The starting design was a 65-residue minibinder that laid two helices and a trailing loop against its target, an Apea-like HEPN domain-containing protein from Gammaproteobacteria.

Target sequence: MHFPHWQHFLSLERDFIETIEFVELNQSNDGAFSVAYTKLFLAICSEIDVVAKLVCKKINASSSARNIGDYCSEIIGKYPSFHTVECMIPRYGINIQPWASWSGSSNPSWWQDHNKVKHQRDTHSTLANQKNVKESLCGLFCLLLYLYQPELYSATLNPLPVLLDYERMPGHLSVNPGAVLPDIPR

Starting binder sequence: MKEYDLSELNESTRKHLAKSLSKQIGFAREALNNPELSPEEKAQVVREVIEEVERKLKKAFAPLR

Structure prediction before any mutation:
Amino acid sequence: MHFPHWQHFLSLERDFIETIEFVELNQSNDGAFSVAYTKLFLAICSEIDVVAKLVCKKINASSSARNIGDYCSEIIGKYPSFHTVECMIPRYGINIQPWASWSGSSNPSWWQDHNKVKHQRDTHSTLANQKNVKESLCGLFCLLLYLYQPELYSATLNPLPVLLDYERMPGHLSVNPGAVLPDIPR
Amino acid sequence: MKEYDLSELNESTRKHLAKSLSKQIGFAREALNNPELSPEEKAQVVREVIEEVERKLKKAFAPLR
């Protein structure tokens, strides 16, 4: 079975890992910006747009979702607790809820910043920073967990990420909220 | 059996790992105390927790590259 969006995500994760050799992954470097972060940030958010549409079509094959607000409505409509999903970076002790703003139907700050960088690169280059790259990469990961949920549970989704992780629950805890991911049955 | 030296991890990583392992142990305890689960289901949950604990330890100690 071919998982092109998983392979694309792993490539983006690898690119982020390579940046850590030059700019340590640390809260003090949240604002560190560069051309490398610009390229990575735009690539991640472009893939988020693609994967979010695929999740919407998985929910409803007739989905016509085409913007972040449509994605929020359709994804939260099917998975009401999706905004609570945490992406972890265990090696650095980091937990992020990249979609937390969807609890109030508002766009994530990293998505808003991405739009500024995309449209006005010369004036907003400092928004292409380590914090936004980290959060958007986590955002992509969370979407892929929902896109590839059957493969994730059957251990056919390989290789696993090096840096990013999520909290797994045992499959036989049948009592809600004991589901493996919020709102997803085994 | 692999031994893991926690002193090799920084404080933030150790705290994160401790929280995550405690949560996994909690899942096992919850299953063992659940009268609606069969002995086979309880054993499967415990096996899954053990596998996940091992995976978390491997990941925490793996070289970044």

All structures and binding effects described here were computed rather than measured, and may be mistaken.

On the binder's first helix, T13 and H16 met the target's M88 to G93 segment, S20, K23 and Q24 gathered around target E167, and F27 rested on target M169, P170 and L173. On the second helix, Q44, V45 and E48 lay along target P170 to H172, while E52, R55 and K56 formed salt bridges with target R168, D165 and E167, respectively. Binder K59 hydrogen-bonded to the target backbone at P161 and L164. In the tail, A62 and L64 both engaged target R91.

## Round 1: S12A, T13G, Q44R

When S12A, T13G and Q44R were introduced, the predicted complex was tighter. Binder T13 had leaned on target R91 and hydrogen-bonded to its backbone, whereas G13 only grazed target P90 to G93. A12 kept serine's light contact with target Y92 and G93, and R44 had less contact with target H172 than glutamine had.

Elsewhere, binder L9 and the A60 backbone gained contacts with target R91, while S20 lost its bond to target E167 and E48 came off target P170. Smaller side chains may have let the binder settle around R91, though no mutation was tested alone. All three were carried forward in the new best design, the incumbent.

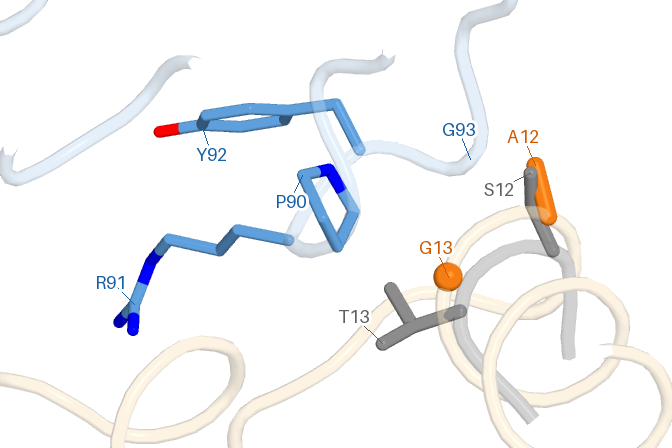
T13G and S12A beside target P90, R91, Y92 and G93, with old side chains gray, new ones orange and target residues blue. Dashes in these pictures mark polar contacts in a single prediction; the description keeps to bonds found in a majority of the models.

## Round 2: K23H, E52Q, L64Y

With K23H, E52Q and L64Y in place, predicted binding fell sharply. Binder K23 had lain against target E167, E52 against target R168, and L64 against target I17 and R91. The variant could not be placed reliably, so its contacts were unknown. Losing complementary charges or crowding the leucine's site could each have contributed. The incumbent stood.

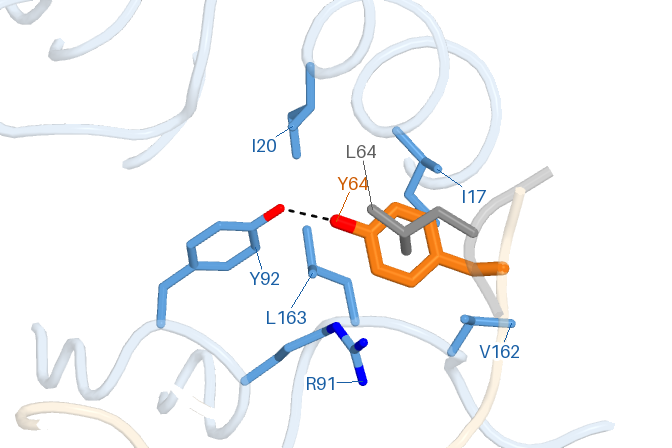
L64Y among target I17, I20, R91, Y92, V162 and L163.

## Round 3: A62Q

Relative to the incumbent, A62Q was predicted to give an equivalent binder. The hydrogen bond to target R91 survived, as suits a bond made by the binder's backbone. Glutamine added contact with target V162 without evident benefit and was not kept.

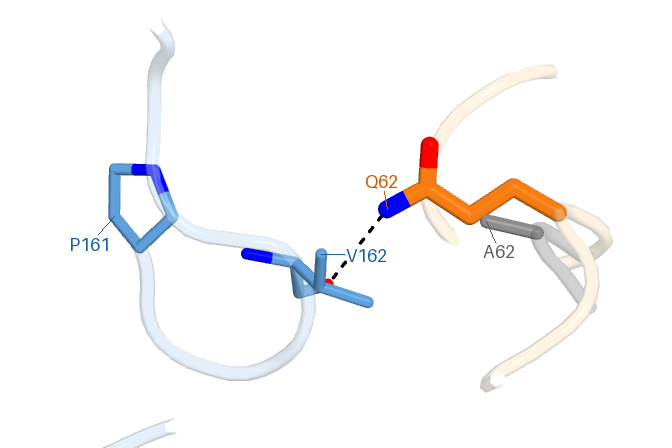
A62Q beside target P161 and V162.

## Round 4: R44Q, A62S

When R44Q and A62S were introduced, the modelled complex was about as tight as before. Binder R44 had only brushed target H172, and Q44 made no lasting contact. S62 preserved the backbone bond to target R91. Neither was kept, but the harmless reversion suggested that the gain in round 1 had come from position 12, 13 or both.

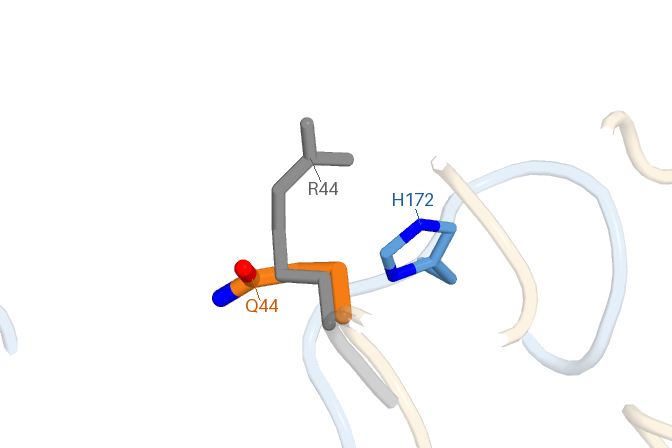
R44Q near target H172.

## Round 5: E48T

With E48T in place, computed binding stayed level. Binder E48 had hydrogen-bonded to the backbone of target G171, while threonine sat against target P170 and P177. Trading a polar contact for packing on proline rings appeared to be an even exchange, and E48 stayed.

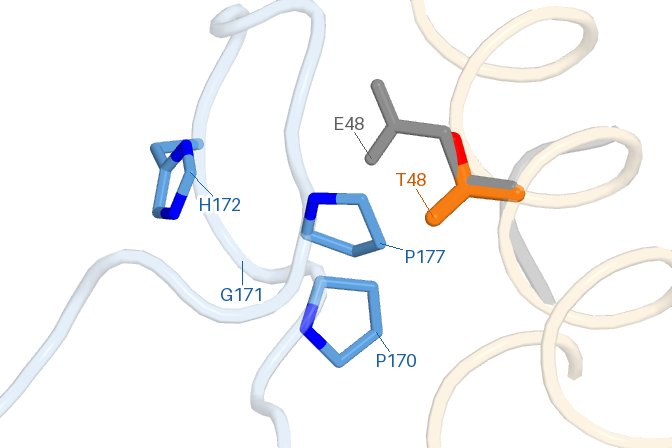
E48T with target P170, G171, H172 and P177.

## Round 6: A60Y

Relative to the incumbent, A60Y made a far better predicted binder. Alanine had offered only a backbone hydrogen bond to target R91. Tyrosine kept that bond and also settled against target P90. Aromatic rings pair well with proline, burying its nonpolar surface under a flat face, which plausibly explained the gain.

Binder K59 also reached target P90, and the L64 backbone bonded to target R14. The improvement came despite binder Q24 losing its bonds to target E167 and R168, and V45 leaving target P170. A60Y joined the incumbent.

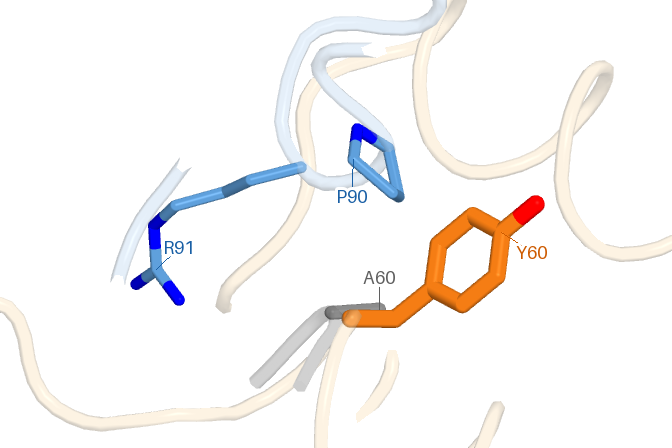
A60Y beside target P90 and R91.

## Round 7: N10P, F27I

When N10P and F27I were introduced, the complex was predicted to be tighter. In a binder loop, N10 had only skimmed target R91 and Y92, whereas P10 nestled against both. Binder F27 had rested on target P170, but I27 made no stable contact. The binder backbone gained a bond from E8 to target R91 and lost the one from L64 to target R14.

Proline may have both stiffened the loop and supplied a packing surface, although its effect was not separated from that of F27I. Both were carried forward.

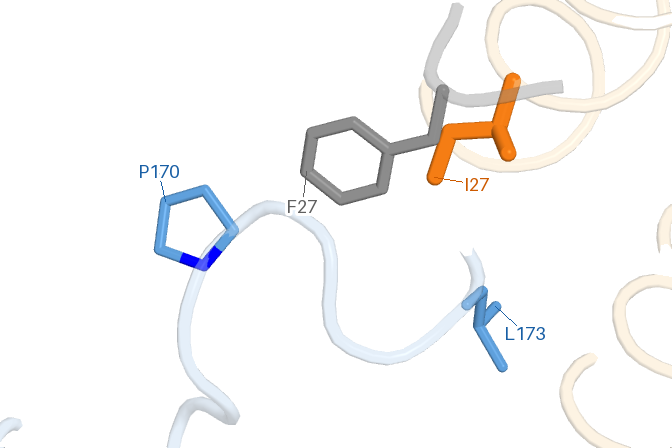
F27I near target P170 and L173.

## Round 8: E41I

With E41I in place, predicted binding held steady. Neither glutamate nor isoleucine engaged the target consistently, which probably explained the indifference. The bond from the binder's L64 backbone to target R14 returned without apparent benefit, and the mutation was dropped.

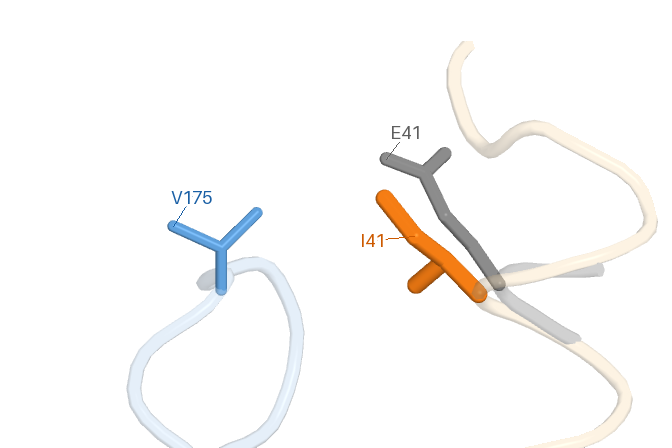
E41I and target V175, with the old binder laid onto the new pose.

## Round 9: H16Q, E41Y

Relative to the incumbent, H16Q and E41Y were predicted to make a much poorer binder. Binder H16 had lain on target M88 and G93 and hydrogen-bonded to target N95. Glutamine kept the M88 contact but bonded to the backbone of target I94 instead. Binder Y41, like glutamate, had no lasting partner. These modest changes did not clearly explain so large a loss, and both mutations were discarded.

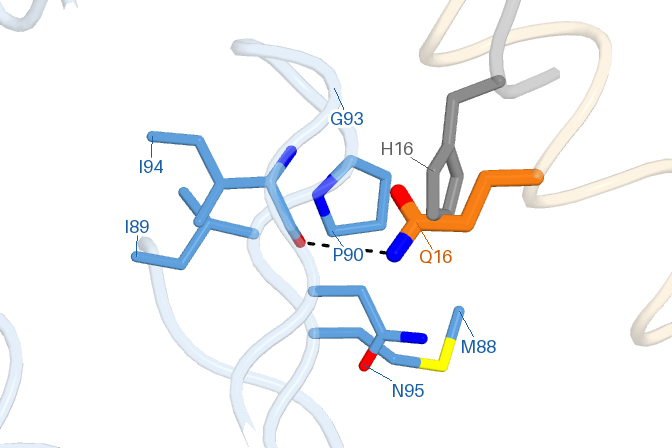
H16Q with target M88, P90, G93, I94 and N95.

## Round 10: H16S

When H16S was introduced, the computed complex was essentially no different in strength. Serine gave up histidine's packing on target M88 and its bond to target N95, and only grazed target P90 and G93. Histidine's contacts therefore seemed dispensable, and their loss alone was unlikely to explain round 9. The incumbent retained H16.

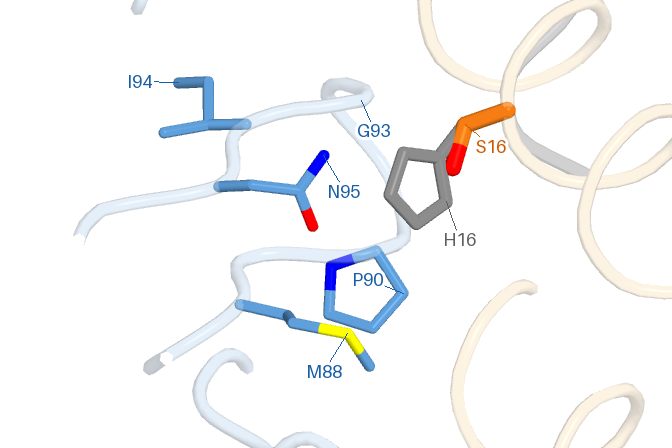
H16S with target M88, P90, G93, I94 and N95.

## Round 11: H16V, E41F

With H16V and E41F in place, modelled binding fell steeply. Valine made only glancing contact with target M88 and N95, which histidine had engaged, while the previously free position 41 now met target V175. The binder shifted: L17 reached target P90, K23 traded its salt bridge with target E167 for simple packing, and target R91 lost a backbone bond from E8 while gaining one from K59.

Since serine was tolerated at 16 and isoleucine at 41, the cause could have been valine's branched shape, the aromatic ring favoring another pose, or both. Neither was kept.

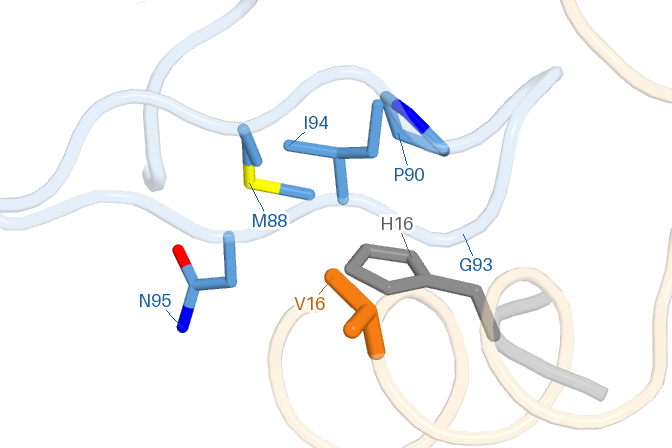
H16V with target M88, P90, G93, I94 and N95.

## Round 12: E48K

Relative to the incumbent, E48K gave a binder of similar expected strength. Binder E48 by now only brushed target L173, and lysine hydrogen-bonded to the backbone of target S174. Tolerance of a charge reversal suggested that little depended on this position, and the incumbent stood.

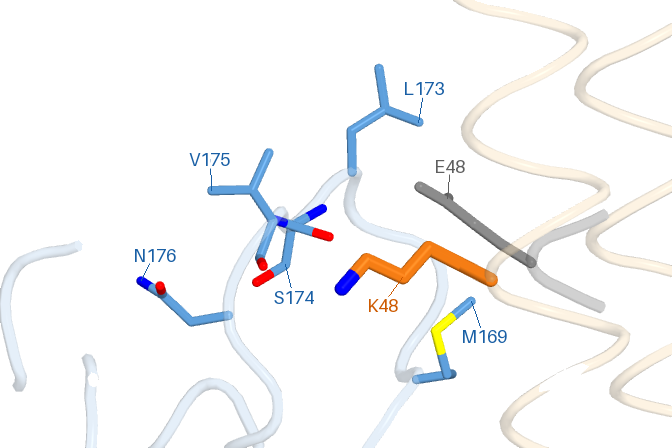
E48K near target M169, L173, S174, V175 and N176.

## Round 13: Q24M, V49D

When Q24M and V49D were introduced, the predicted complex was about equally tight. Neither original residue had a stable target contact, and each replacement just reached target M169, apparently too lightly to matter. Neither was adopted.

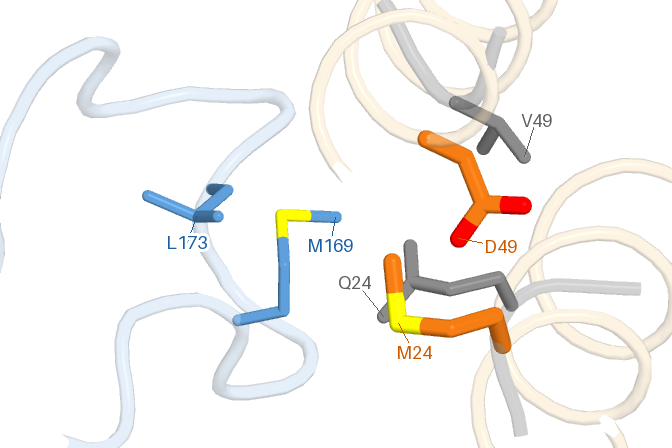
Q24M and V49D near target M169 and L173.

## Round 14: V45W, K59M, L64D

With V45W, K59M and L64D in place, computed binding dropped heavily. Binder V45 had skimmed target L173 and S174, whereas tryptophan spread over target M169, P170, L173 and P177. Binder E30 and E48 also gained contacts on that patch.

M59 still lay against target P90 and D165 but, lacking lysine's amino group, lost the hydrogen bonds to the target backbone at P161 and L164. The short, charged D64 lost leucine's hold on target I17 and R91. These losses probably outweighed the new packing, though the individual effects were not separated. All three were discarded.

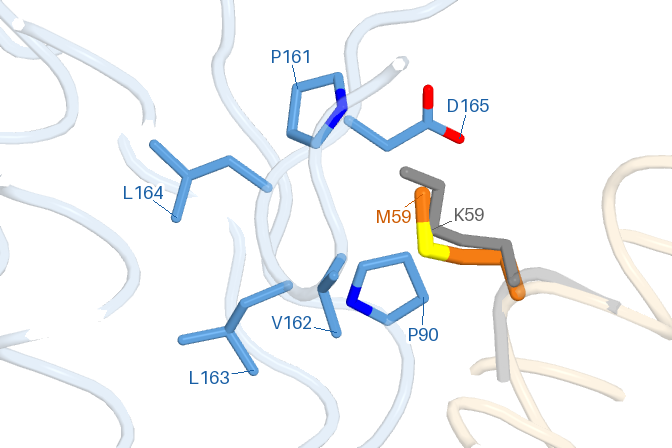
K59M with target P90 and P161 to D165.

## Round 15: H16S, R44E

Relative to the incumbent, H16S and R44E made a comparable binder in the prediction. Serine again exchanged histidine's contacts for a light touch on target P90 and G93. Binder R44 had grazed target S174 and P177, and glutamate grazed only S174. Binder E48 gained a bond to the backbone of target H172. Both mutated positions appeared tolerant of these changes, and the incumbent stayed.

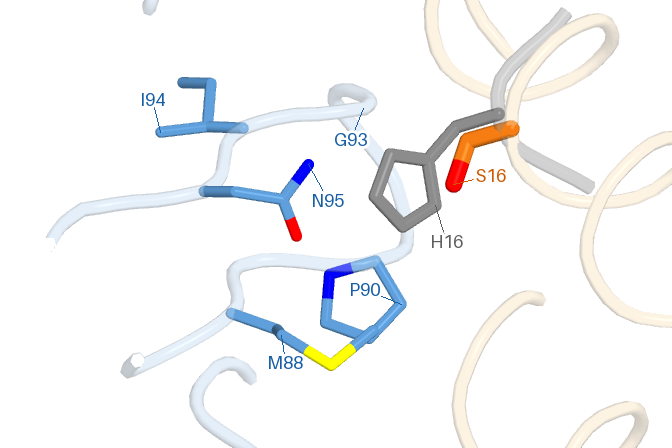
H16S beside target M88, P90, G93, I94 and N95.

## The final design and what the target wants

The best design emerged from round 7. It carried N10P, S12A, T13G, F27I, Q44R and A60Y, had a confidently modelled interface, and was predicted to bind far better than the start.

Final binder sequence: MKEYDLSELPEAGRKHLAKSLSKQIGIAREALNNPELSPEEKARVVREVIEEVERKLKKYFAPLR

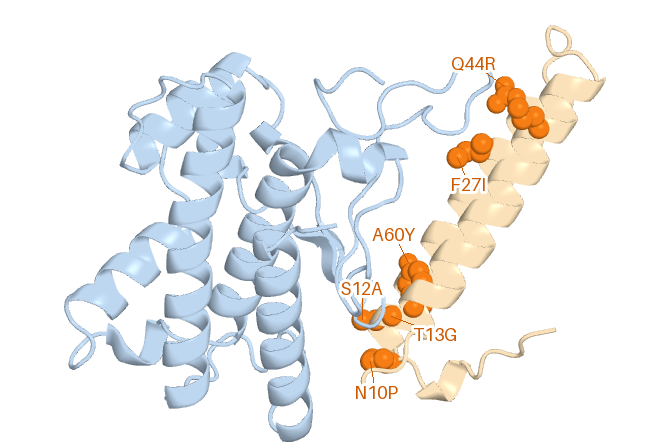
The final complex, with the target pale blue, the binder pale orange and side chains that differ from the start as orange spheres.

The predictions favored a binder fitted closely around the target's P90, R91 and Y92 loop. The clearest preference was for tyrosine at binder position 60, against target P90. Proline at 10 and small residues at 12 and 13 were also favored, though only tested alongside other mutations. Binder L9, P10 and L64 packed around target R91, while the E8 and A62 backbones hydrogen-bonded to it.

Along the target's P161 to R168 loop, the favored design used positive side chains: K59 for backbone hydrogen bonds, R55 for target D165 and K23 for target E167. Added contacts with target M169 to P177 brought no evident predicted gain, and binder positions 44, 48 and 62 tolerated the substitutions tried.

The warnings all came from combined mutations. The predictions argued for keeping leucine at binder position 64, where both tyrosine and aspartate accompanied large losses, and for caution in removing the charges of K23, E52 or K59. They accepted histidine or serine at 16, but disfavored glutamine or valine there when paired with an aromatic residue at 41.